Scientist: The target is an EfeO-type cupredoxin-like domain-containing protein from a Thermoleophilaceae bacterium: MRRLLPVLWVVLAALAGCGGDDPPTRTVRVGAGEPVRVSGSEYTFDPGRIIVAGGPARLRVTLDNQGDLAHNIKVLDGDAEIGGLSSFPAGEERTTTVAVEPGRYRLVCTVADHEELGMEGELEVRP

The starting antibody Fv, with each chain numbered sequentially, is: VH: QVQLVQSGAEVKKPGSSVKVSCKASGGTFRSGSYSWVRQAPGQGLEWMGGILPRRGTTNYAQKFQGRVTITADESTSTAYMELSSLRSEDTAVYYCARLSAVPVPGGGRRKGPDLIWGQGTTVTVSS VL: QSALTQPASVSASPGQSITISCTGTSSELGEDNFVSWYQQHPGKAPKLLIFDDSVRLSGVSHRFSGSKSGNTASLTISGLQAEDEADYYCSSKTSSRKRVFGTGTKVTVL

The predicted pose of the binder on its target:
Amino acid sequence: MRRLLPVLWVVLAALAGCGGDDPPTRTVRVGAGEPVRVSGSEYTFDPGRIIVAGGPARLRVTLDNQGDLAHNIKVLDGDAEIGGLSSFPAGEERTTTVAVEPGRYRLVCTVADHEELGMEGELEVRP
Amino acid sequence: QVQLVQSGAEVKKPGSSVKVSCKASGGTFRSGSYSWVRQAPGQGLEWMGGILPRRGTTNYAQKFQGRVTITADESTSTAYMELSSLRSEDTAVYYCARLSAVPVPGGGRRKGPDLIWGQGTTVTVSS
Amino acid sequence: QSALTQPASVSASPGQSITISCTGTSSELGEDNFVSWYQQHPGKAPKLLIFDDSVRLSGVSHRFSGSKSGNTASLTISGLQAEDEADYYCSSKTSSRKRVFGTGTKVTVL
């Protein structure tokens, strides 16, 4: 006799009061020409929000993969990818340069369903 | 224990619309992402689109762009899919699915995914 | 949207191993396009088995394993059991961030 027991909610409920929930989204502000470092793990970017003062800019973006799975980071303008990294293994880091105009962009991990699981963020470039 | 309960079966005429509901219970609504997948009789699975309630962002399959609208109502923990201009080939079982990650004790990381399906809603389009 | 290509059916005796292939274009199953695998028994909703090419969901038997090389993904079921008789679908998120399913494979246990 095999049963599929939906015990996931019980585990979540047991853990929900611990303060071990997702950390608050961290915002980082950088000036034009300042490099941007993002830590990635399952399934979050830290910082989750980046504000760049003084665009347009050429941003050096580093993703430090601190997780157990392959990850990437893509910069989207609406649905258009304007820059980012191909996926790479856990424990490594990679850097890319993205040219950005003033505006609002999304940061997403495009590996599988990682975006839907929470691996996404915001990039705001101020004039 | 998250569960998804969908609205009941519908019989529709060509040219009309259908709106299927998907009520989530036993979890935090905005922590999940919600997708709609249909299956015509004797056929395979077909992705229609999804929504991230946390961001309000939608993503639709190209085939359904312009005919499908996916929404979420956090106050009732309900996702909706509306398909307009119905044709006989829209006869199918329509599933909602919730994707989420499980927090790891100590914060910062999640494991997952956890994928929960609704029971399906049969929509029959006939004259 | 095109469907990923799978064999229509695969069969084997209990205890044998089978492999289900899933092929697509480089924008569907390339290096940055990860595959998931679903099992569906008749009359039931699908169940996710494998995500990120090879990672099993919690509670999924170690008899299921996934891999991807080139534009081809594979699901292997070892030690085939009667309960494994079902339809199996691969799925990926394309380079345009749209989900696509494979054509499905009926597994028969002889």

Colleague: All structures and effects on binding here are computed predictions, not measurements.

Scientist: What happens in the first round, with heavy S100H in CDR-H3 and light K93R in CDR-L3?

Colleague: Predicted binding is weaker, so both swaps are dropped. Heavy 100 only grazes the target's L117 either way. Arginine at light 93 keeps lysine's hydrogen bond to the target's A112 backbone and salt bridge to E116, but loses the bridge to E115. That loss may matter, though the swaps can't be judged separately.

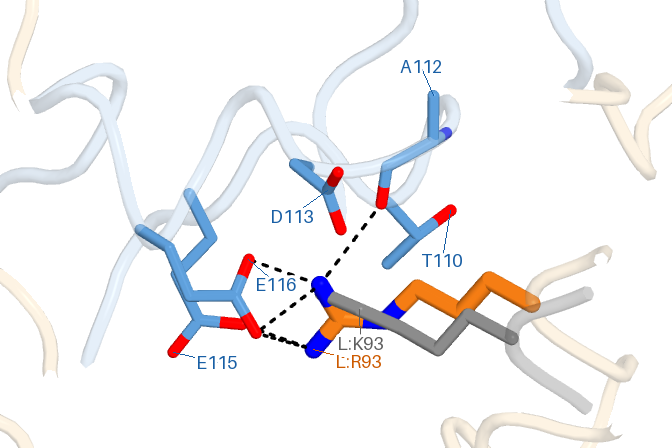
Light K93R near target A112, E115 and E116, with the old side chain gray, the new one orange and target residues blue. These views use one predicted model apiece and draw its polar contacts as dashes; a bond that most other predictions lack is treated as absent in the text.

Scientist: What about light R99S, also in CDR-L3?

Colleague: Predicted binding holds level, and the arginine stays. Serine gives up a salt bridge to the target's D113, while light K93 gains packing on A112. The bridge appears dispensable.

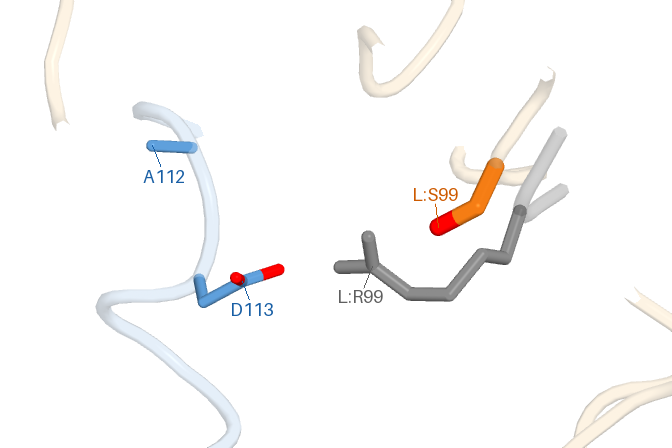
Light R99S with target A112 and D113.

Scientist: And heavy L99F with heavy S100T, in CDR-H3?

Colleague: The pair is predicted to leave binding about the same and isn't kept. Phenylalanine packs on the target's D113 and L117, as leucine does, and also reaches E116. Threonine, like serine, only brushes L117. A larger hydrophobic side chain seems to fit at heavy 99 without an evident advantage.

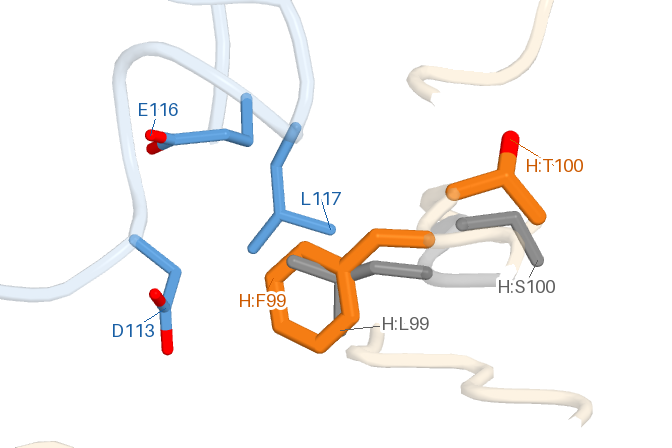
Heavy L99F and S100T with target D113, E116 and L117.

Scientist: Further along that loop, what do heavy P105K and G112T do?

Colleague: They are predicted to strengthen binding, and both enter the working design. Heavy 105 has no steady contact before or after, and heavy 112 still only skims the target's Y43. Nearby, heavy K111 gains a salt bridge to D22, while heavy R109 loses its bridge to D68 and heavy R110 its backbone hydrogen bond to E42. Replacing proline and glycine may reshape the loop, but the contacts don't clearly explain the gain.

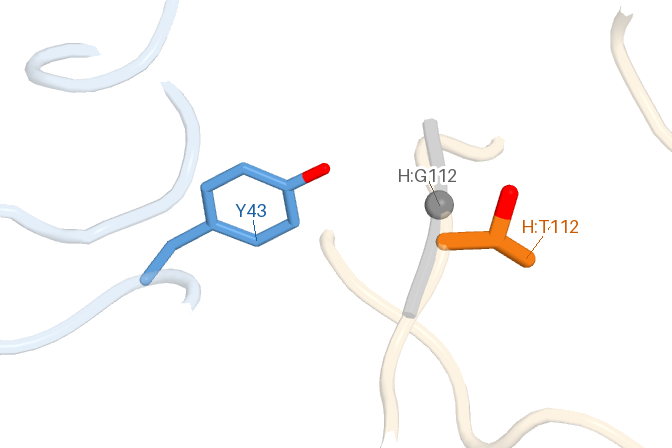
Heavy G112T beside target Y43.

Scientist: How does light F34N, in CDR-L1, fare?

Colleague: Predicted binding is stronger, and this swap is carried forward too. Phenylalanine packs on the target's V111 and A112, asparagine only on A112, and heavy A101 now meets L117. Perhaps removing the ring lets the neighboring loops settle better.

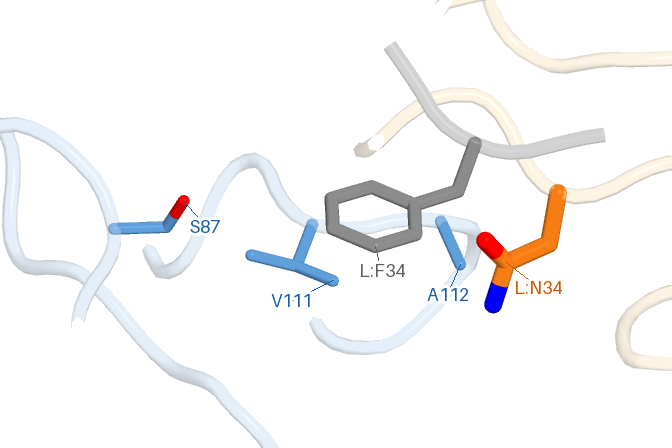
Light F34N with target S87, V111 and A112.

Scientist: Suppose we make heavy R54E, in CDR-H2, and heavy L99D?

Colleague: Predicted binding is much weaker, and both are discarded. Heavy 54 loses its salt bridge to the target's E120. Heavy 99 trades packing on L117 for a negative charge close to D113. The pose shifts, and heavy A101 and K111 lose their contacts with L117 and D22. Adding acids against an acidic surface is a likely cause.

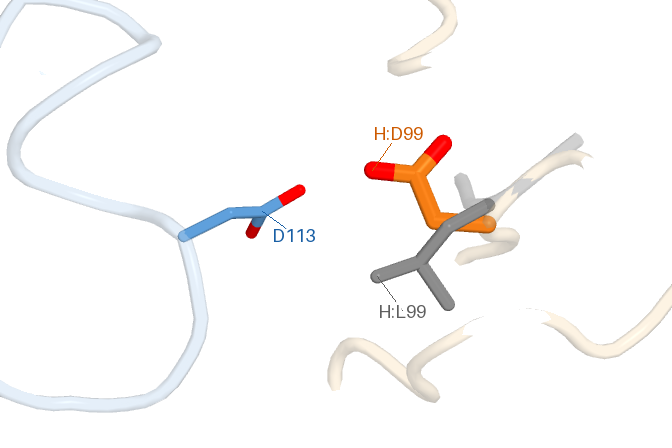
Heavy L99D near target D113, with the old binder laid onto the new pose.

Scientist: What about heavy R54K with its neighbor, heavy R55H?

Colleague: There is little change in predicted binding, so the arginines remain. Lysine preserves the salt bridge to the target's E120. Histidine replaces heavy R55's bridges to E120 and E122 with hydrogen bonds and packing at R106 and E120, which may compensate.

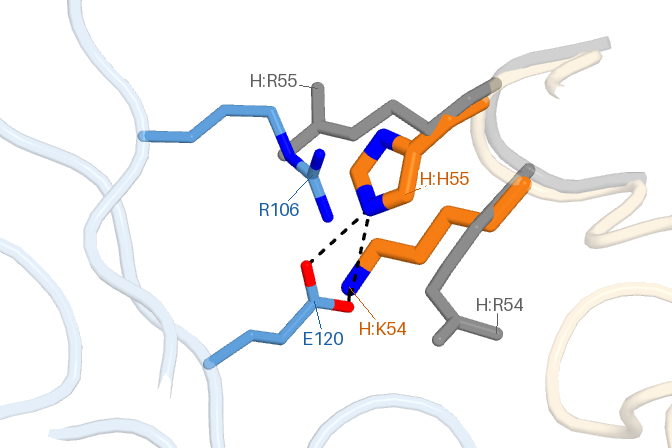
Heavy R54K and R55H with target R106 and E120, the old binder laid onto the new pose.

Scientist: And light D52N, in CDR-L2?

Colleague: It is predicted to make no real difference and is set aside. In this comparison aspartate just grazes the target's A112, whereas asparagine packs on it and hydrogen-bonds to H114. Light N34 gains a hydrogen bond to A112's backbone, but light K93 stops packing there. Negative charge seems unnecessary at light 52.

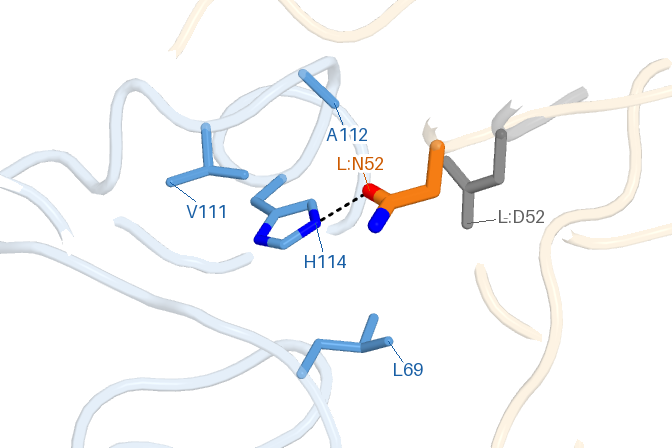
Light D52N with target A112 and H114.

Scientist: What comes of heavy A101F in CDR-H3 plus light R97F in CDR-L3?

Colleague: Predicted binding is similar, and the working design stands. The pose shifts, with heavy 101 keeping the target's L117 but exchanging Y43 for G20. Phenylalanine at light 97 packs only on T110. It escapes arginine's like-charge encounter with R106 but loses L76 and the E115 salt bridge, so the effects may cancel.

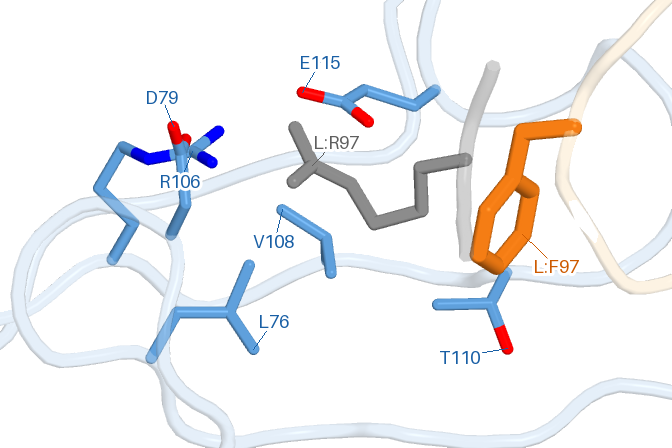
Light R97F with target L76, R106, T110 and E115.

Scientist: How about heavy L52H in CDR-H2 with light D32N in CDR-L1?

Colleague: Together they are predicted to weaken binding sharply, and neither is retained. Leucine packs on the target's E120, while histidine makes only glancing contacts around it. Asparagine keeps light D32's hydrogen bonds to S87 and the A112 backbone but no longer packs on V111. Heavy A101 also loses L117. Looser packing may be responsible.

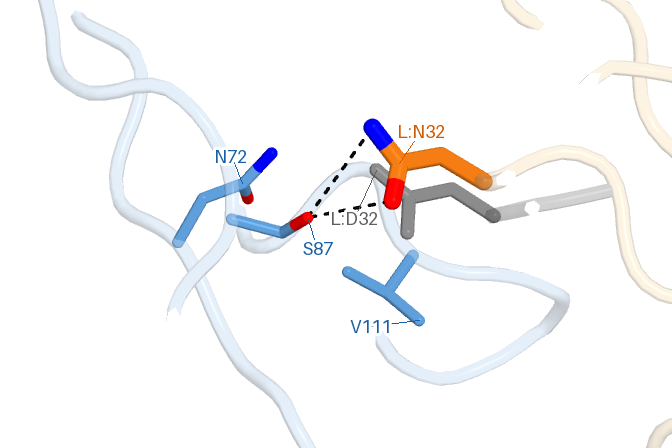
Light D32N with target S87 and V111.

Scientist: And heavy V104T in CDR-H3 with light R97K?

Colleague: Predicted binding is stronger, so the working design takes both. Heavy 104 has no lasting contact in either form. Lysine at light 97 hydrogen-bonds to the target's T110 backbone, giving up arginine's packing and E115 bridge but avoiding R106. Heavy R54 gains hydrogen bonds to the E115 and E116 backbones, and heavy R55 loses its E122 bridge. Less repulsion plus a new hydrogen bond could help, though lysine's share is unresolved.

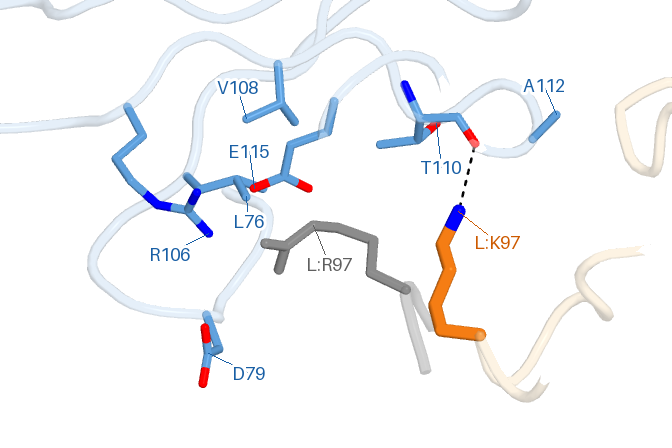
Light R97K with target R106, T110 and E115.

Scientist: What follows from heavy R55S and heavy L99N?

Colleague: Predicted binding is far weaker, and both are left out. Beforehand, heavy R55 packs on the target's R106 and forms a salt bridge with E115, while heavy L99 rests on D113 and L117. Afterward, the antibody can't be placed reliably, so there are no new contacts to interpret. Both polar replacements at heavy 99 coincide with large losses, suggesting a need for hydrophobic packing, but neither comes alone.

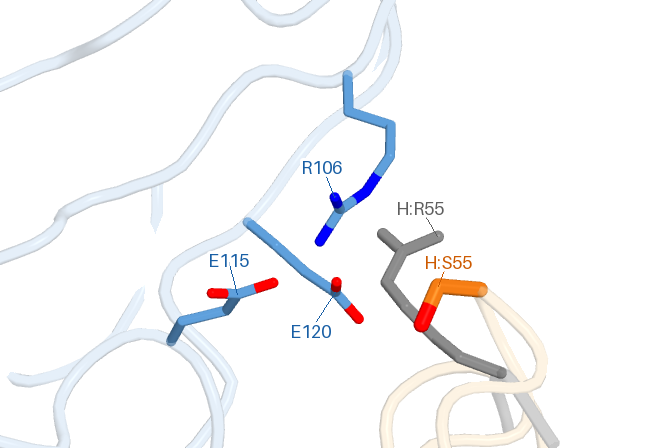
Heavy R55S with target R106, E115 and E120.

Scientist: In CDR-H1, what about heavy T28N and S33A?

Colleague: Predicted binding hardly moves, and they aren't adopted. Heavy 28 loses only a faint touch on the target's G20 and D21. Alanine packs on E116 as serine does, so the hydroxyl at heavy 33 looks optional.

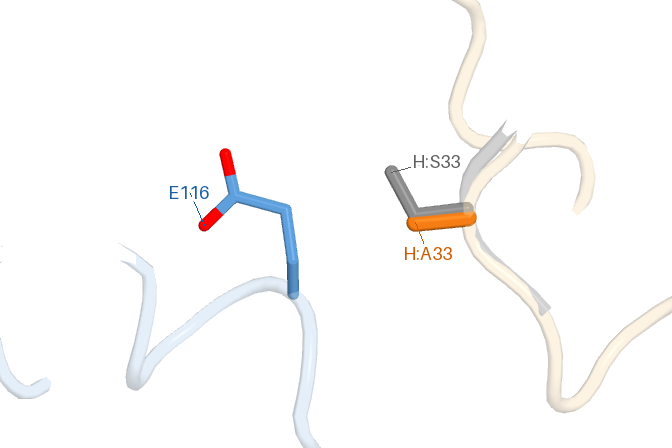
Heavy S33A beside target E116.

Scientist: And light N34K with light D52E?

Colleague: These are predicted to leave binding roughly unchanged, so the working design stays put. Lysine packs on the target's V111 as well as A112. Glutamate keeps the packing on L69 and H114 and the H114 hydrogen bond that light D52 makes by now, but loses its bond to Y43. Light K93's packing on A112 and light K97's bond to T110 also go, possibly offsetting the extra contact.

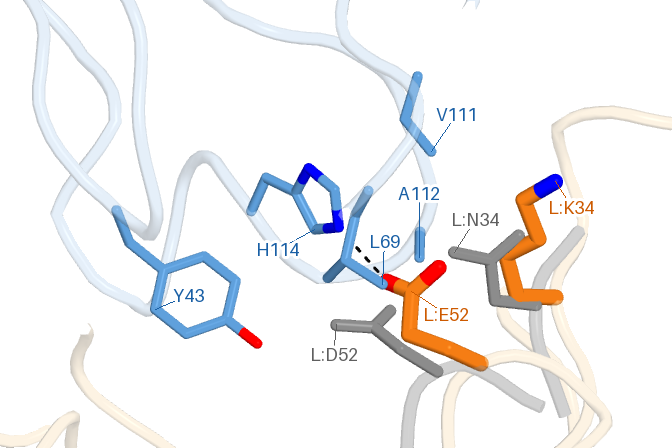
Light N34K and D52E with target Y43, V111, A112 and H114.

Scientist: What if light D32N is paired with light D52I?

Colleague: That is predicted to weaken binding greatly, and both aspartates stay. Light N32 only skims the target's S87, losing the hydrogen bonds to S87 and A112 and the packing on V111. Isoleucine still packs on H114, but its side chain cannot hydrogen-bond to H114 or Y43. Light D32N features in two large losses, which makes it suspect without isolating it.

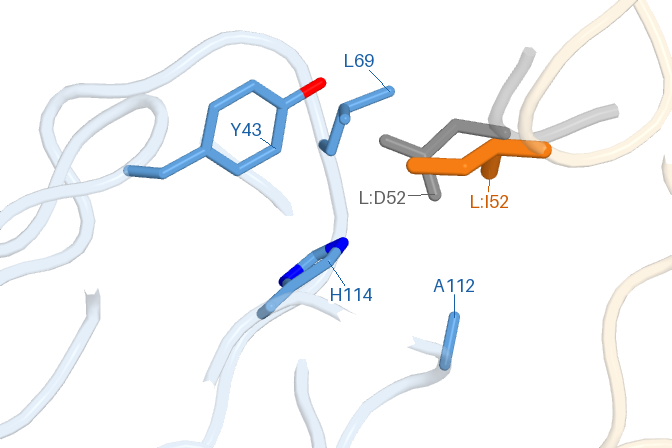
Light D52I with target Y43, L69 and H114.

Scientist: And heavy S33T with heavy R55H?

Colleague: Predicted binding is essentially level, and neither is taken up. Threonine maintains the packing on the target's E116. Histidine leaves R106 and the E115 salt bridge to pack on and hydrogen-bond with E120, apparently an even exchange.

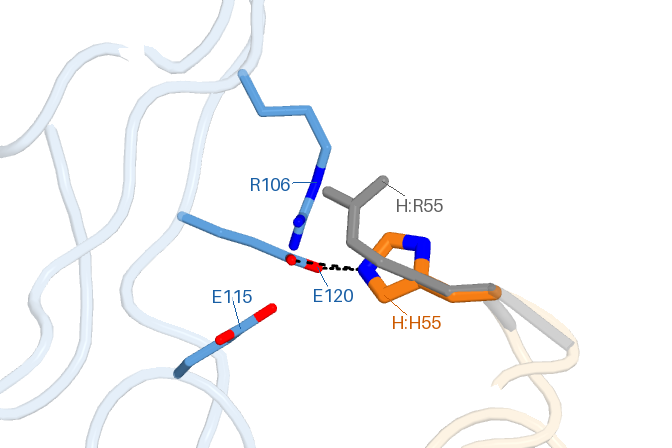
Heavy R55H with target R106, E115 and E120.

Scientist: Which design is best overall?

Colleague: The one with heavy V104T, P105K and G112T and light F34N and R97K. Its modelled interface is confident, and its predicted binding is much stronger than at the start: VH: QVQLVQSGAEVKKPGSSVKVSCKASGGTFRSGSYSWVRQAPGQGLEWMGGILPRRGTTNYAQKFQGRVTITADESTSTAYMELSSLRSEDTAVYYCARLSAVPTKGGGRRKTPDLIWGQGTTVTVSS VL: QSALTQPASVSASPGQSITISCTGTSSELGEDNNVSWYQQHPGKAPKLLIFDDSVRLSGVSHRFSGSKSGNTASLTISGLQAEDEADYYCSSKTSSKKRVFGTGTKVTVL

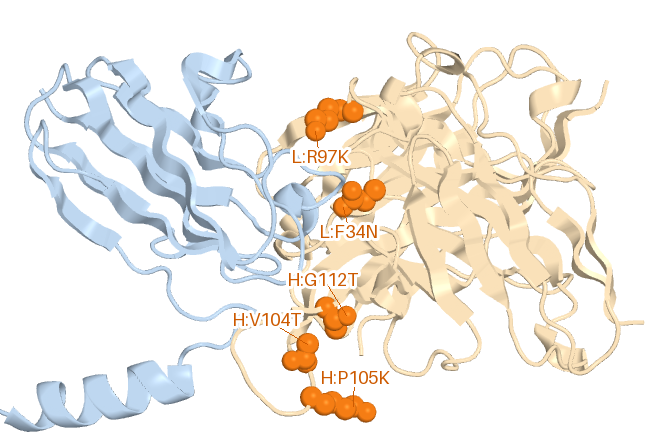
The final complex, with the target pale blue, the binder pale orange and side chains that differ from the start as orange spheres.

Scientist: So what does this target want from a binder?

Colleague: The predictions favor a hydrophobic patch on the target's L117, supplied by heavy L99, A101 and P113 and light F51, with positive charges meeting the surrounding acids. Heavy R54 pairs with E120, heavy R55 with E115, and light K93 with D113 and E116. Heavy R110 and K111 reach E42, D68 and D22.

They also favor polar side chains along the target's T110 to H114 stretch: lysine at light 97, aspartate at light 32, asparagine over phenylalanine at light 34, and a hydrogen-bonding residue at light 52. Heavy 33 accepts several small residues, and heavy 55 tolerates histidine.

The swaps to avoid, judging from pairs predicted to weaken binding greatly, are small polar residues at heavy 99, glutamate at heavy 54, serine at heavy 55, histidine at heavy 52, asparagine at light 32 and isoleucine at light 52.